Side-chain swaps in a minibinder against an archaeal hydrolase

The target was diadenosine tetraphosphate hydrolase from Archaea.

Target sequence: MDNCLFCGIVEERIPAYKIYEDNKHIAILDIYPAVRGQSLVLPKKHHGSYVFEMKEDDYVALMVASRNVAKLTDDKLRSLRTCMVMEGMEVNHAHIKLYPIYEVLTNIASGTIDLNKYPGHINTKHGERMSESELEKVLVKFK

Starting binder sequence: SMSYAELAEMAISQYRQNGYDDEADALERAVRAGDDGGDSGSSAEERYANMSKRDLIDMLQMRMS

The predicted pose of the binder on its target:
Amino acid sequence: MDNCLFCGIVEERIPAYKIYEDNKHIAILDIYPAVRGQSLVLPKKHHGSYVFEMKEDDYVALMVASRNVAKLTDDKLRSLRTCMVMEGMEVNHAHIKLYPIYEVLTNIASGTIDLNKYPGHINTKHGERMSESELEKVLVKFK
Amino acid sequence: SMSYAELAEMAISQYRQNGYDDEADALERAVRAGDDGGDSGSSAEERYANMSKRDLIDMLQMRMS
Repeated sequence: MDNCLFCGIVEERIPAYKIYEDNKHIAILDIYPAVRGQSLVLPKKHHGSYVFEMKEDDYVALMVASRNVAKLTDDKLRSLRTCMVMEGMEVNHAHIKLYPIYEVLTNIASGTIDLNKYPGHINTKHGERMSESELEKVLVKFK
Repeated sequence: SMSYAELAEMAISQYRQNGYDDEADALERAVRAGDDGGDSGSSAEERYANMSKRDLIDMLQMRMS
């Protein structure tokens, strides 16, 4: 799709920091991350951004890819877990937002959450632009 | 890679799709003025007239989420 940012990224017409690829999906680093390693998982084929209107098989495939990226992220970045958000308010191409979470547990064995460190929500407001040098440092962790 | 014109078209389309018609109009006028070599009289057009391809890419990428 000619005027779609994510189609441009899939076709490598727009630069991006790709951390994952399978037959139908890529995952890329967010350049204005709220948390280090924040990423987006998107299908290569253009779908509207309201993920719940996707055909079931495409929806399931996207969810499986998102889980794979979340597990990869936790492994490579040493996060405790990754949170998943579906918004799609600005770019009309399906994508899943992944937010790695660090240092929120009071008891690692029990998995108990420290409510003084977790504000009760994921803030999806854009962070500051991360420098190319810092983005490359994150990208290298996924190699 | 994309030309400046292609990036600007994508950004204009994104603004219109999201209901930011004033921003789309300002960007469209700035791109048109640059092509014609004319000066813009509005401060909105002046803001966009100084945008590089990197600035357009950054603006588009800010909207990724």

All structures and binding effects described here were inferred by computation, and none was observed experimentally.

Swapping the binder's Met2 to Leu and Met10 to Val produced weaker predicted binding than the parent, meaning the best design so far. Met2, in the N-terminal loop, had rested on the target's Arg13 and Ile14, and Met10, in helix 1, on its Asn3, Cys4, Leu5 and Ile14. Shortening both may have cost hydrophobic coverage, but the variant could not be placed reliably on the target.

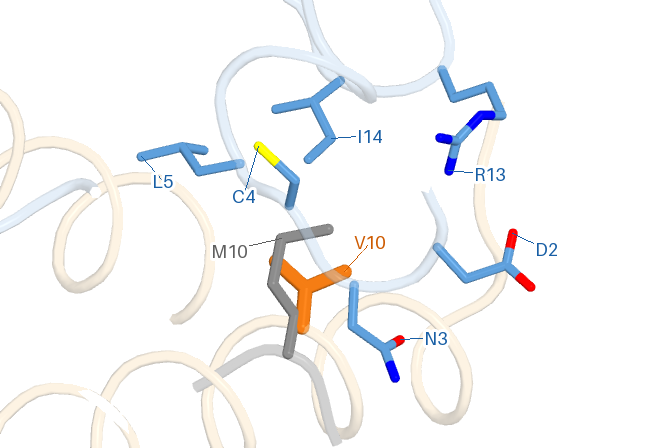
Met10 to Val near target Asn3, Cys4, Leu5 and Ile14, with the old side chain gray, the new one orange and the target's residues blue. Each close-up shows one of several predicted models, with close polar atoms joined by dashes; the text goes by what most predictions agree on, which may be fewer bonds.

Computationally, the binder carrying Met2 to Tyr, Met10 to Val and Arg63 to Phe compared favorably with the parent, and it took that role. Tyr2 added the target's Gly8 to the old contacts, Val10 held only target Asn3 and Leu5, and binder Leu7 now met target Ile14. In helix 4, Phe63 gave up a salt bridge to target Glu90 and only grazed the surface. Val10 had now appeared in both a loss and a gain, so the accompanying swaps probably made the difference.

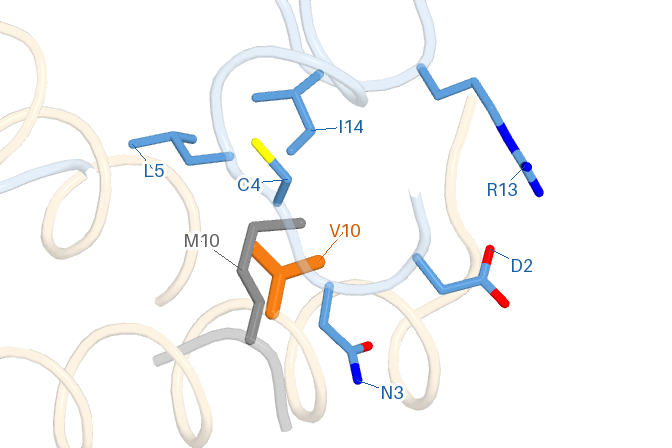
Met10 to Val beside target Asn3, Cys4, Leu5 and Ile14.

According to the prediction, the variant with Gln14 to Glu and Arg54 to Leu bound worse than the parent. Gln14, in helix 1, had hydrogen-bonded to the backbone of target Glu90, and Arg54, in helix 4, had formed a salt bridge with target Glu132. No dependable complex emerged. A new negative charge near Glu90 was one plausible cause.

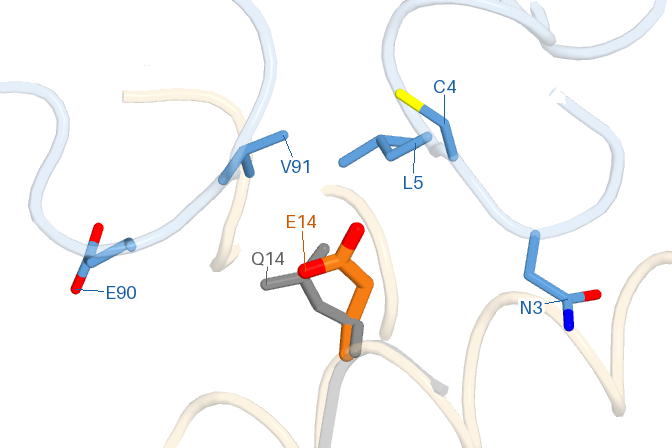
Gln14 to Glu near target Glu90 and Val91.

The variant with Ser1 to Met and Met64 to Ala showed better predicted binding and became the parent. Ser1 had only brushed target Arg13, whereas Met1 lay against target Pro15, a suitable nonpolar partner. At the end of helix 4, Met64 had touched the target's Leu5, Phe6 and Ile9, and Ala64 kept just Phe6. The gain may have come from new packing, relief of crowding or both.

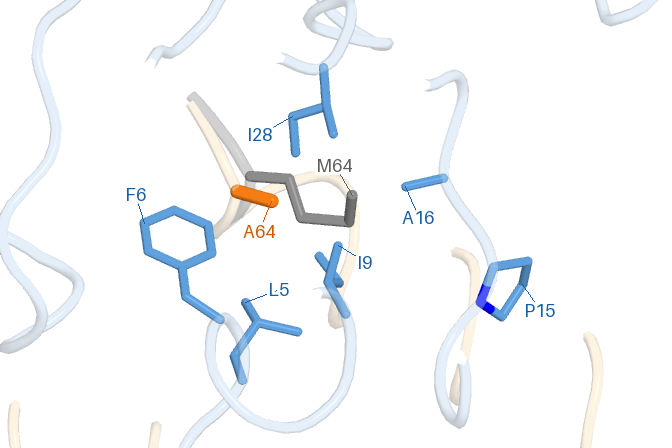
Met64 to Ala facing target Leu5, Phe6 and Ile9.

For Leu7 to Arg, the computed verdict was greatly weakened binding, with no convincing bound arrangement. Leu7, in helix 1, had packed against target Ile14. Arginine would bring a positive charge to that greasy side chain and close to target Arg13, which probably explained the loss.

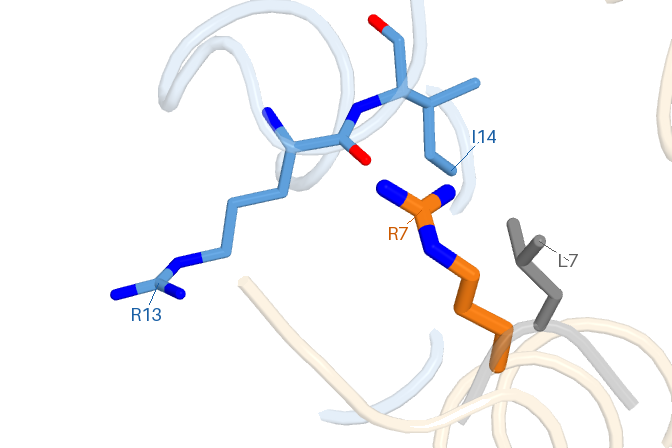
Leu7 to Arg, laid onto the parent's pose, near target Arg13 and Ile14.

Per the model, Ala64 to Leu probably lowered affinity sharply. Leucine kept target Phe6 and added target Leu5, but the binder's neighboring Ser65 lost its hydrogen bond to target Asp30. The branched side chain may have displaced the binder's C-terminus, so that extra hydrophobic contact came at too high a price.

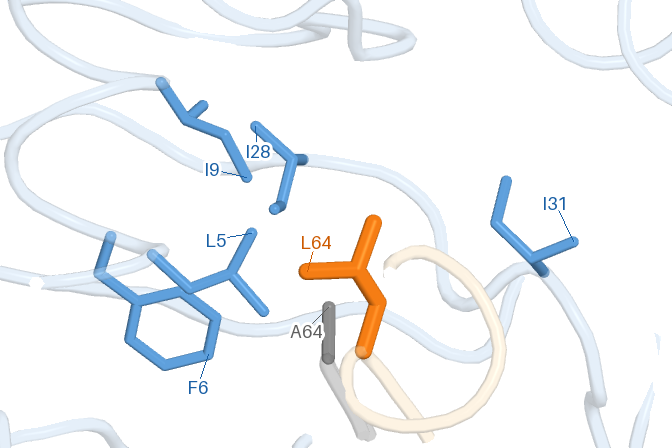
Ala64 to Leu beside target Leu5 and Phe6.

What Gln61 to His produced was tighter predicted binding, and the swap was carried forward. Gln61, in helix 4, had touched target Ile31 and hydrogen-bonded to target Arg129. Histidine kept Ile31, added target Ala16 and bonded instead to the backbone of target Pro15, while binder Ser65 gained a bond to the backbone of target Tyr32. A compact ring able to both pack and donate a hydrogen bond seemed well suited here.

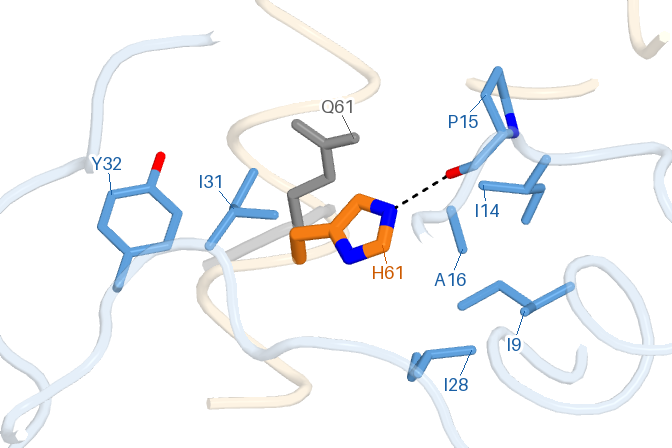
Gln61 to His among target Pro15, Ala16 and Ile31.

In the calculation, the binder carrying Ile57 to Phe compared very unfavorably with the parent. This helix 4 position kept target Pro15 and gained target Ile31, but the binder's N-terminus rearranged. Met1 left Pro15, and Tyr2 moved onto it, losing its packing and backbone hydrogen bond with target Arg13. A new salt bridge from binder Glu6 to that arginine apparently did not compensate. The larger ring probably crowded a shared surface.

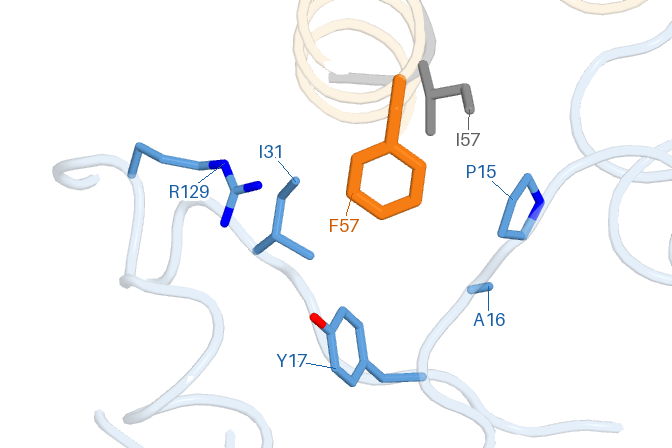
Ile57 to Phe beside target Pro15 and Ile31.

The Ser65 to Asp variant was predicted to bind worse than the parent. The terminal serine had hydrogen-bonded to target Asp30 and the backbone of target Tyr32. Aspartate sat elsewhere, bonding through its backbone to the target's His95 and Lys97 but lying close to its Glu87 and Glu90. Repulsion among these acids likely contributed.

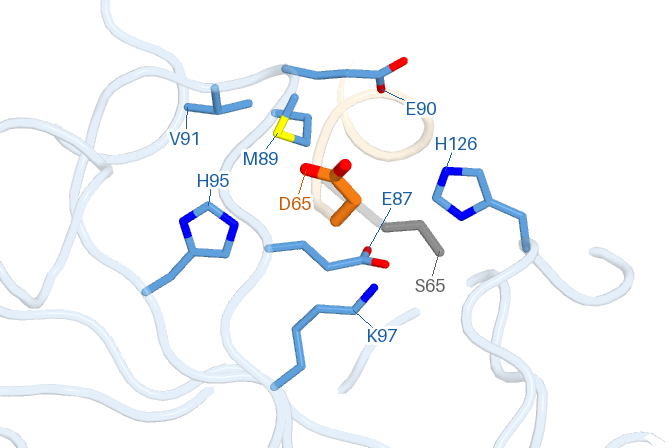
Ser65 to Asp near target Glu87, Glu90, His95 and Lys97.

The variant with Tyr2 to Ser, Gln14 to Tyr and Leu60 to Trp showed far poorer predicted binding and no trustworthy pose. Serine removed the ring that had lain on target Arg13 and Ile14, tyrosine replaced the amide bonded to target Glu90, and tryptophan added bulk where helix 4 met target Leu5. Any of these could have been responsible.

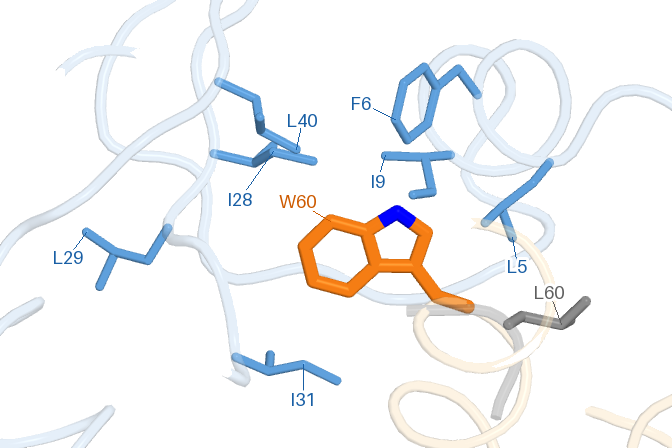
Leu60 to Trp near target Leu5, Phe6 and Ile9.

For Tyr2 to Leu, Val10 to Met and His61 to Tyr together, predicted binding was essentially unchanged, and the parent stayed. Leu2 preserved tyrosine's contacts with target Arg13 and Ile14. Met10 kept target Asn3 and traded its Leu5 for its Cys4 and Ile14. Tyr61 still bonded to the backbone of target Pro15 and packed on the target's Ile9, Ile31 and Tyr32. The swaps may have been individually neutral or may have offset one another.

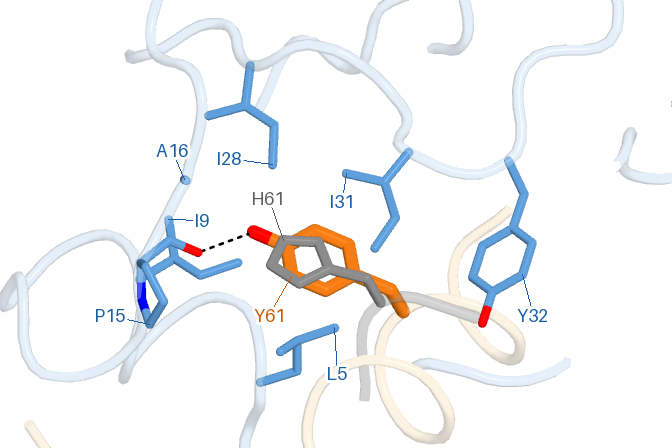
His61 to Tyr among target Ile9, Pro15, Ile31 and Tyr32.

The model suggested that Tyr2 to Trp lowered affinity. Tryptophan retained the packing on target Arg13 and Ile14 and the backbone bond to Arg13, and it also reached target Gly8. These contacts did not explain the loss.

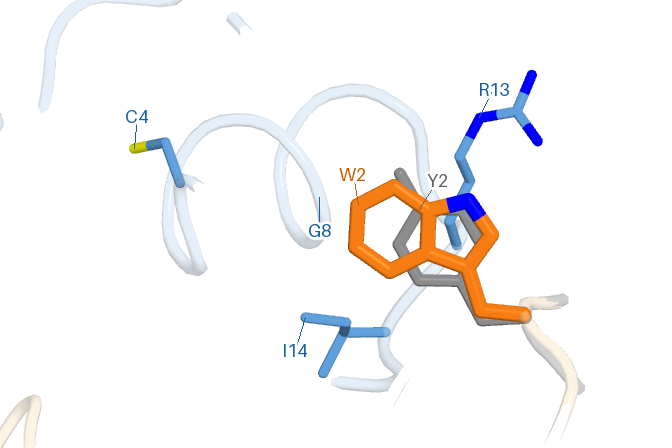
Tyr2 to Trp beside target Gly8, Arg13 and Ile14.

Swapping Arg29 to Asn, Arg54 to Pro and Met62 to Arg gave weaker predicted binding. Position 29, in helix 2, had no lasting target contact either way. Pro54 lost the salt bridge to target Glu132 and may have strained helix 4, since proline cannot donate a backbone hydrogen bond. Arg62 packed on target Tyr32 and His126 as methionine had, and added a hydrogen bond to His126, yet the combination still fell short.

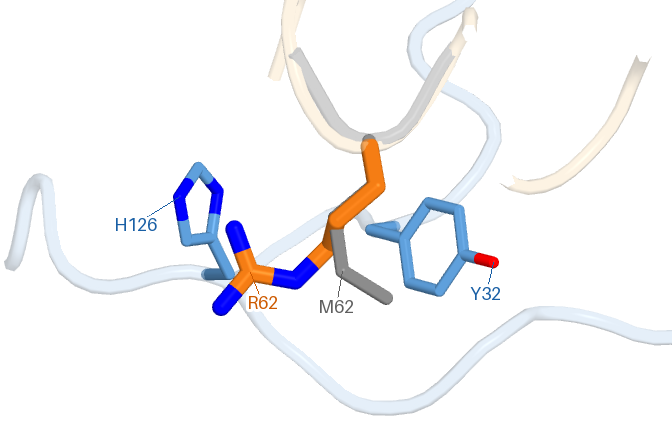
Met62 to Arg beside target Tyr32 and His126.

Computationally, the binder carrying Tyr4 to Trp, Gln14 to Asn and Arg54 to Gln bound more favorably than the parent and replaced it. Position 4, in helix 1, made no persistent target contact before or after. The shorter Asn14 lost the bond to target Glu90 and only skimmed that loop. Gln54 surrendered the salt bridge to target Glu132 but also removed a positive charge near target Arg129. The contacts gave no clear reason for the gain, though neither lost interaction appeared essential.

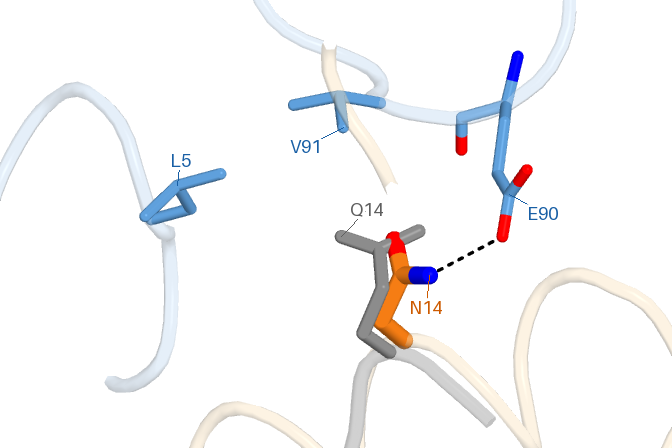
Gln14 to Asn near target Glu90 and Val91.

According to the prediction, the Tyr2 to Gln variant bound worse than the parent. Glutamine kept the packing and backbone bond with target Arg13 and added another hydrogen bond to it, but no longer covered target Ile14. That nonpolar contact was probably worth more than the new polar one.

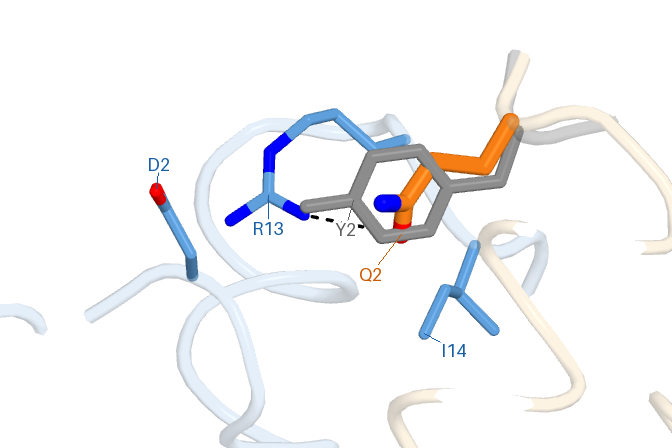
Tyr2 to Gln beside target Arg13 and Ile14.

The variant with Tyr2 to Asp, Asp58 to Ser and Phe63 to His showed much poorer computed binding and did not settle into a credible complex. Aspartate offered little to cover target Ile14, serine could not keep the salt bridge from helix 4 to target Arg129, and histidine altered the ring resting on target Glu90. Their separate costs could not be told apart.

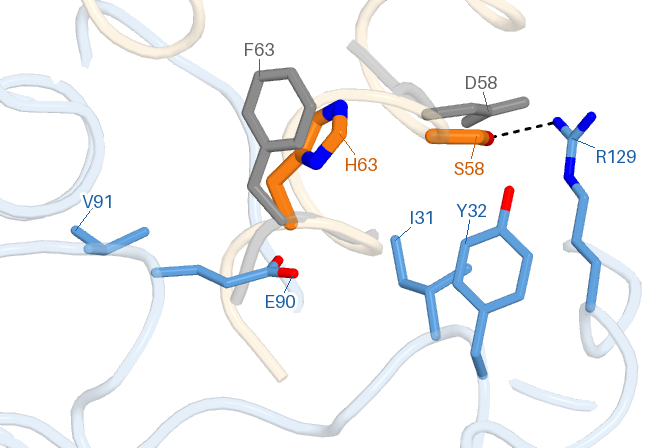
Asp58 to Ser and Phe63 to His, with target Tyr32, Glu90, Val91 and Arg129.

For Glu9 to Thr, Ser13 to Arg and Asn14 to Pro, all in helix 1, the prediction was severely weakened binding. Ser13 had packed on target Asn3, while Glu9 and Asn14 had made only glancing contacts. With no reliable pose to inspect, a helix disrupted by proline and crowding by arginine remained conjectures.

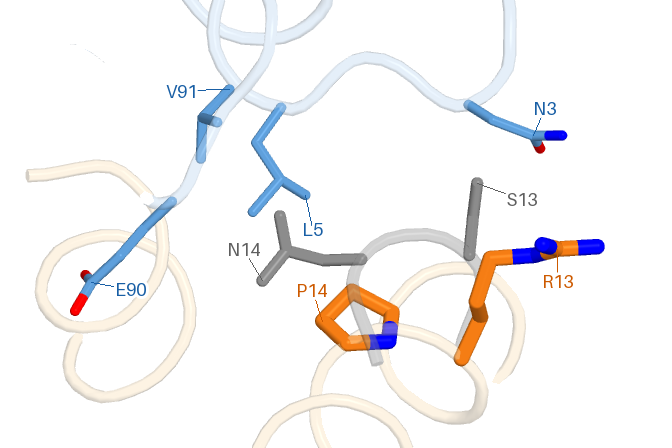
Asn14 to Pro and Ser13 to Arg near target Asn3, Leu5, Glu90 and Val91.

Per the model, Tyr2 to Phe, Gln17 to Met and Leu60 to Lys together probably cut affinity steeply, and the binding mode was uncertain. Phenylalanine removed only a hydroxyl from the ring on target Arg13 and Ile14, and Gln17 had scarcely reached target Asn92. Lys60 was the likeliest cause, since it put a charge where leucine had met target Leu5, but it was not tested alone.

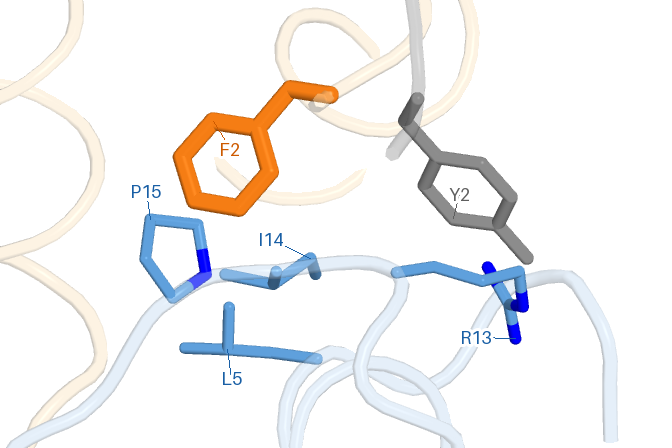
Tyr2 to Phe near target Arg13, Ile14 and Pro15.

Swapping Met1 to Glu and Asn14 to Lys produced far weaker predicted binding, again without a dependable pose. Glutamate replaced the nonpolar partner of target Pro15, in a target loop that also carries the acidic Glu12. Lysine might have been expected to pair with target Glu90, but any such benefit did not rescue the variant.

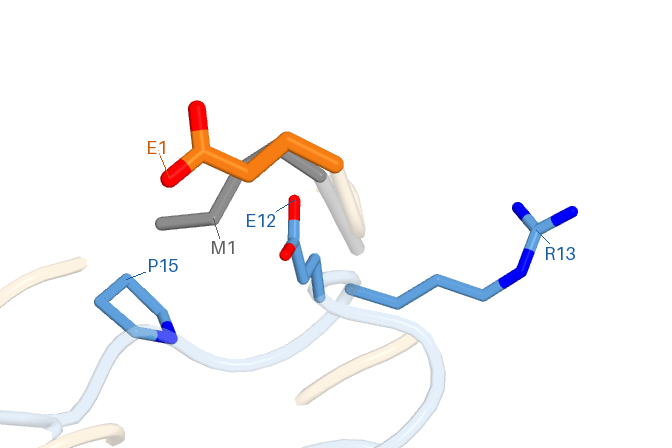
Met1 to Glu near target Glu12, Arg13 and Pro15.

The best design overall was therefore the parent that arose from Tyr4 to Trp, Gln14 to Asn and Arg54 to Gln, which had inherited Met1, Tyr2, Val10, His61, Phe63 and Ala64. It was predicted to bind far better than the starting design, with a confidently modelled interface.

Final binder sequence: MYSWAELAEVAISNYRQNGYDDEADALERAVRAGDDGGDSGSSAEERYANMSKQDLIDMLHMFAS

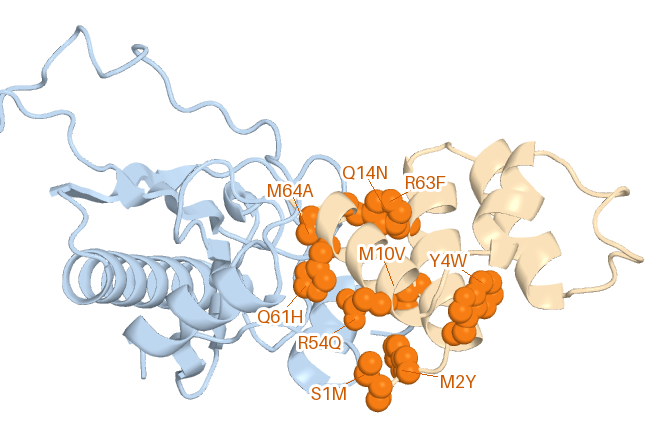
The whole final complex, with the target pale blue, the binder pale orange and the side chains that differ from the start as orange spheres.

The predictions favored nonpolar coverage of the target's N-terminal region: binder Met1 and Ile57 on target Pro15, binder Tyr2 and Leu7 on target Ile14, and binder Val10 and Leu60 on target Leu5. Tyrosine did better at position 2 than tryptophan or glutamine, although leucine was tolerated in one combination. Toward the binder's C-terminus, they favored a hydrogen-bonding ring at 61 for the backbone of target Pro15, a small residue at 64 against target Phe6, and a neutral serine at 65 for target Asp30 and Tyr32. The best design also kept binder Asp58 paired with target Arg129, binder Met62 on target Tyr32 and His126, and binder Asn18 and Phe63 against target Glu90, though none of these was tested singly.

The predictions argued most clearly against extra bulk at binder positions 57 and 64, arginine at 7 and an acid at 65. Charges at 1 and 60 and prolines within helices were also disfavored, but only in combined swaps. Added contacts often accompanied weaker predicted binding, so side chains that fitted without displacing their neighbors were the safer choice.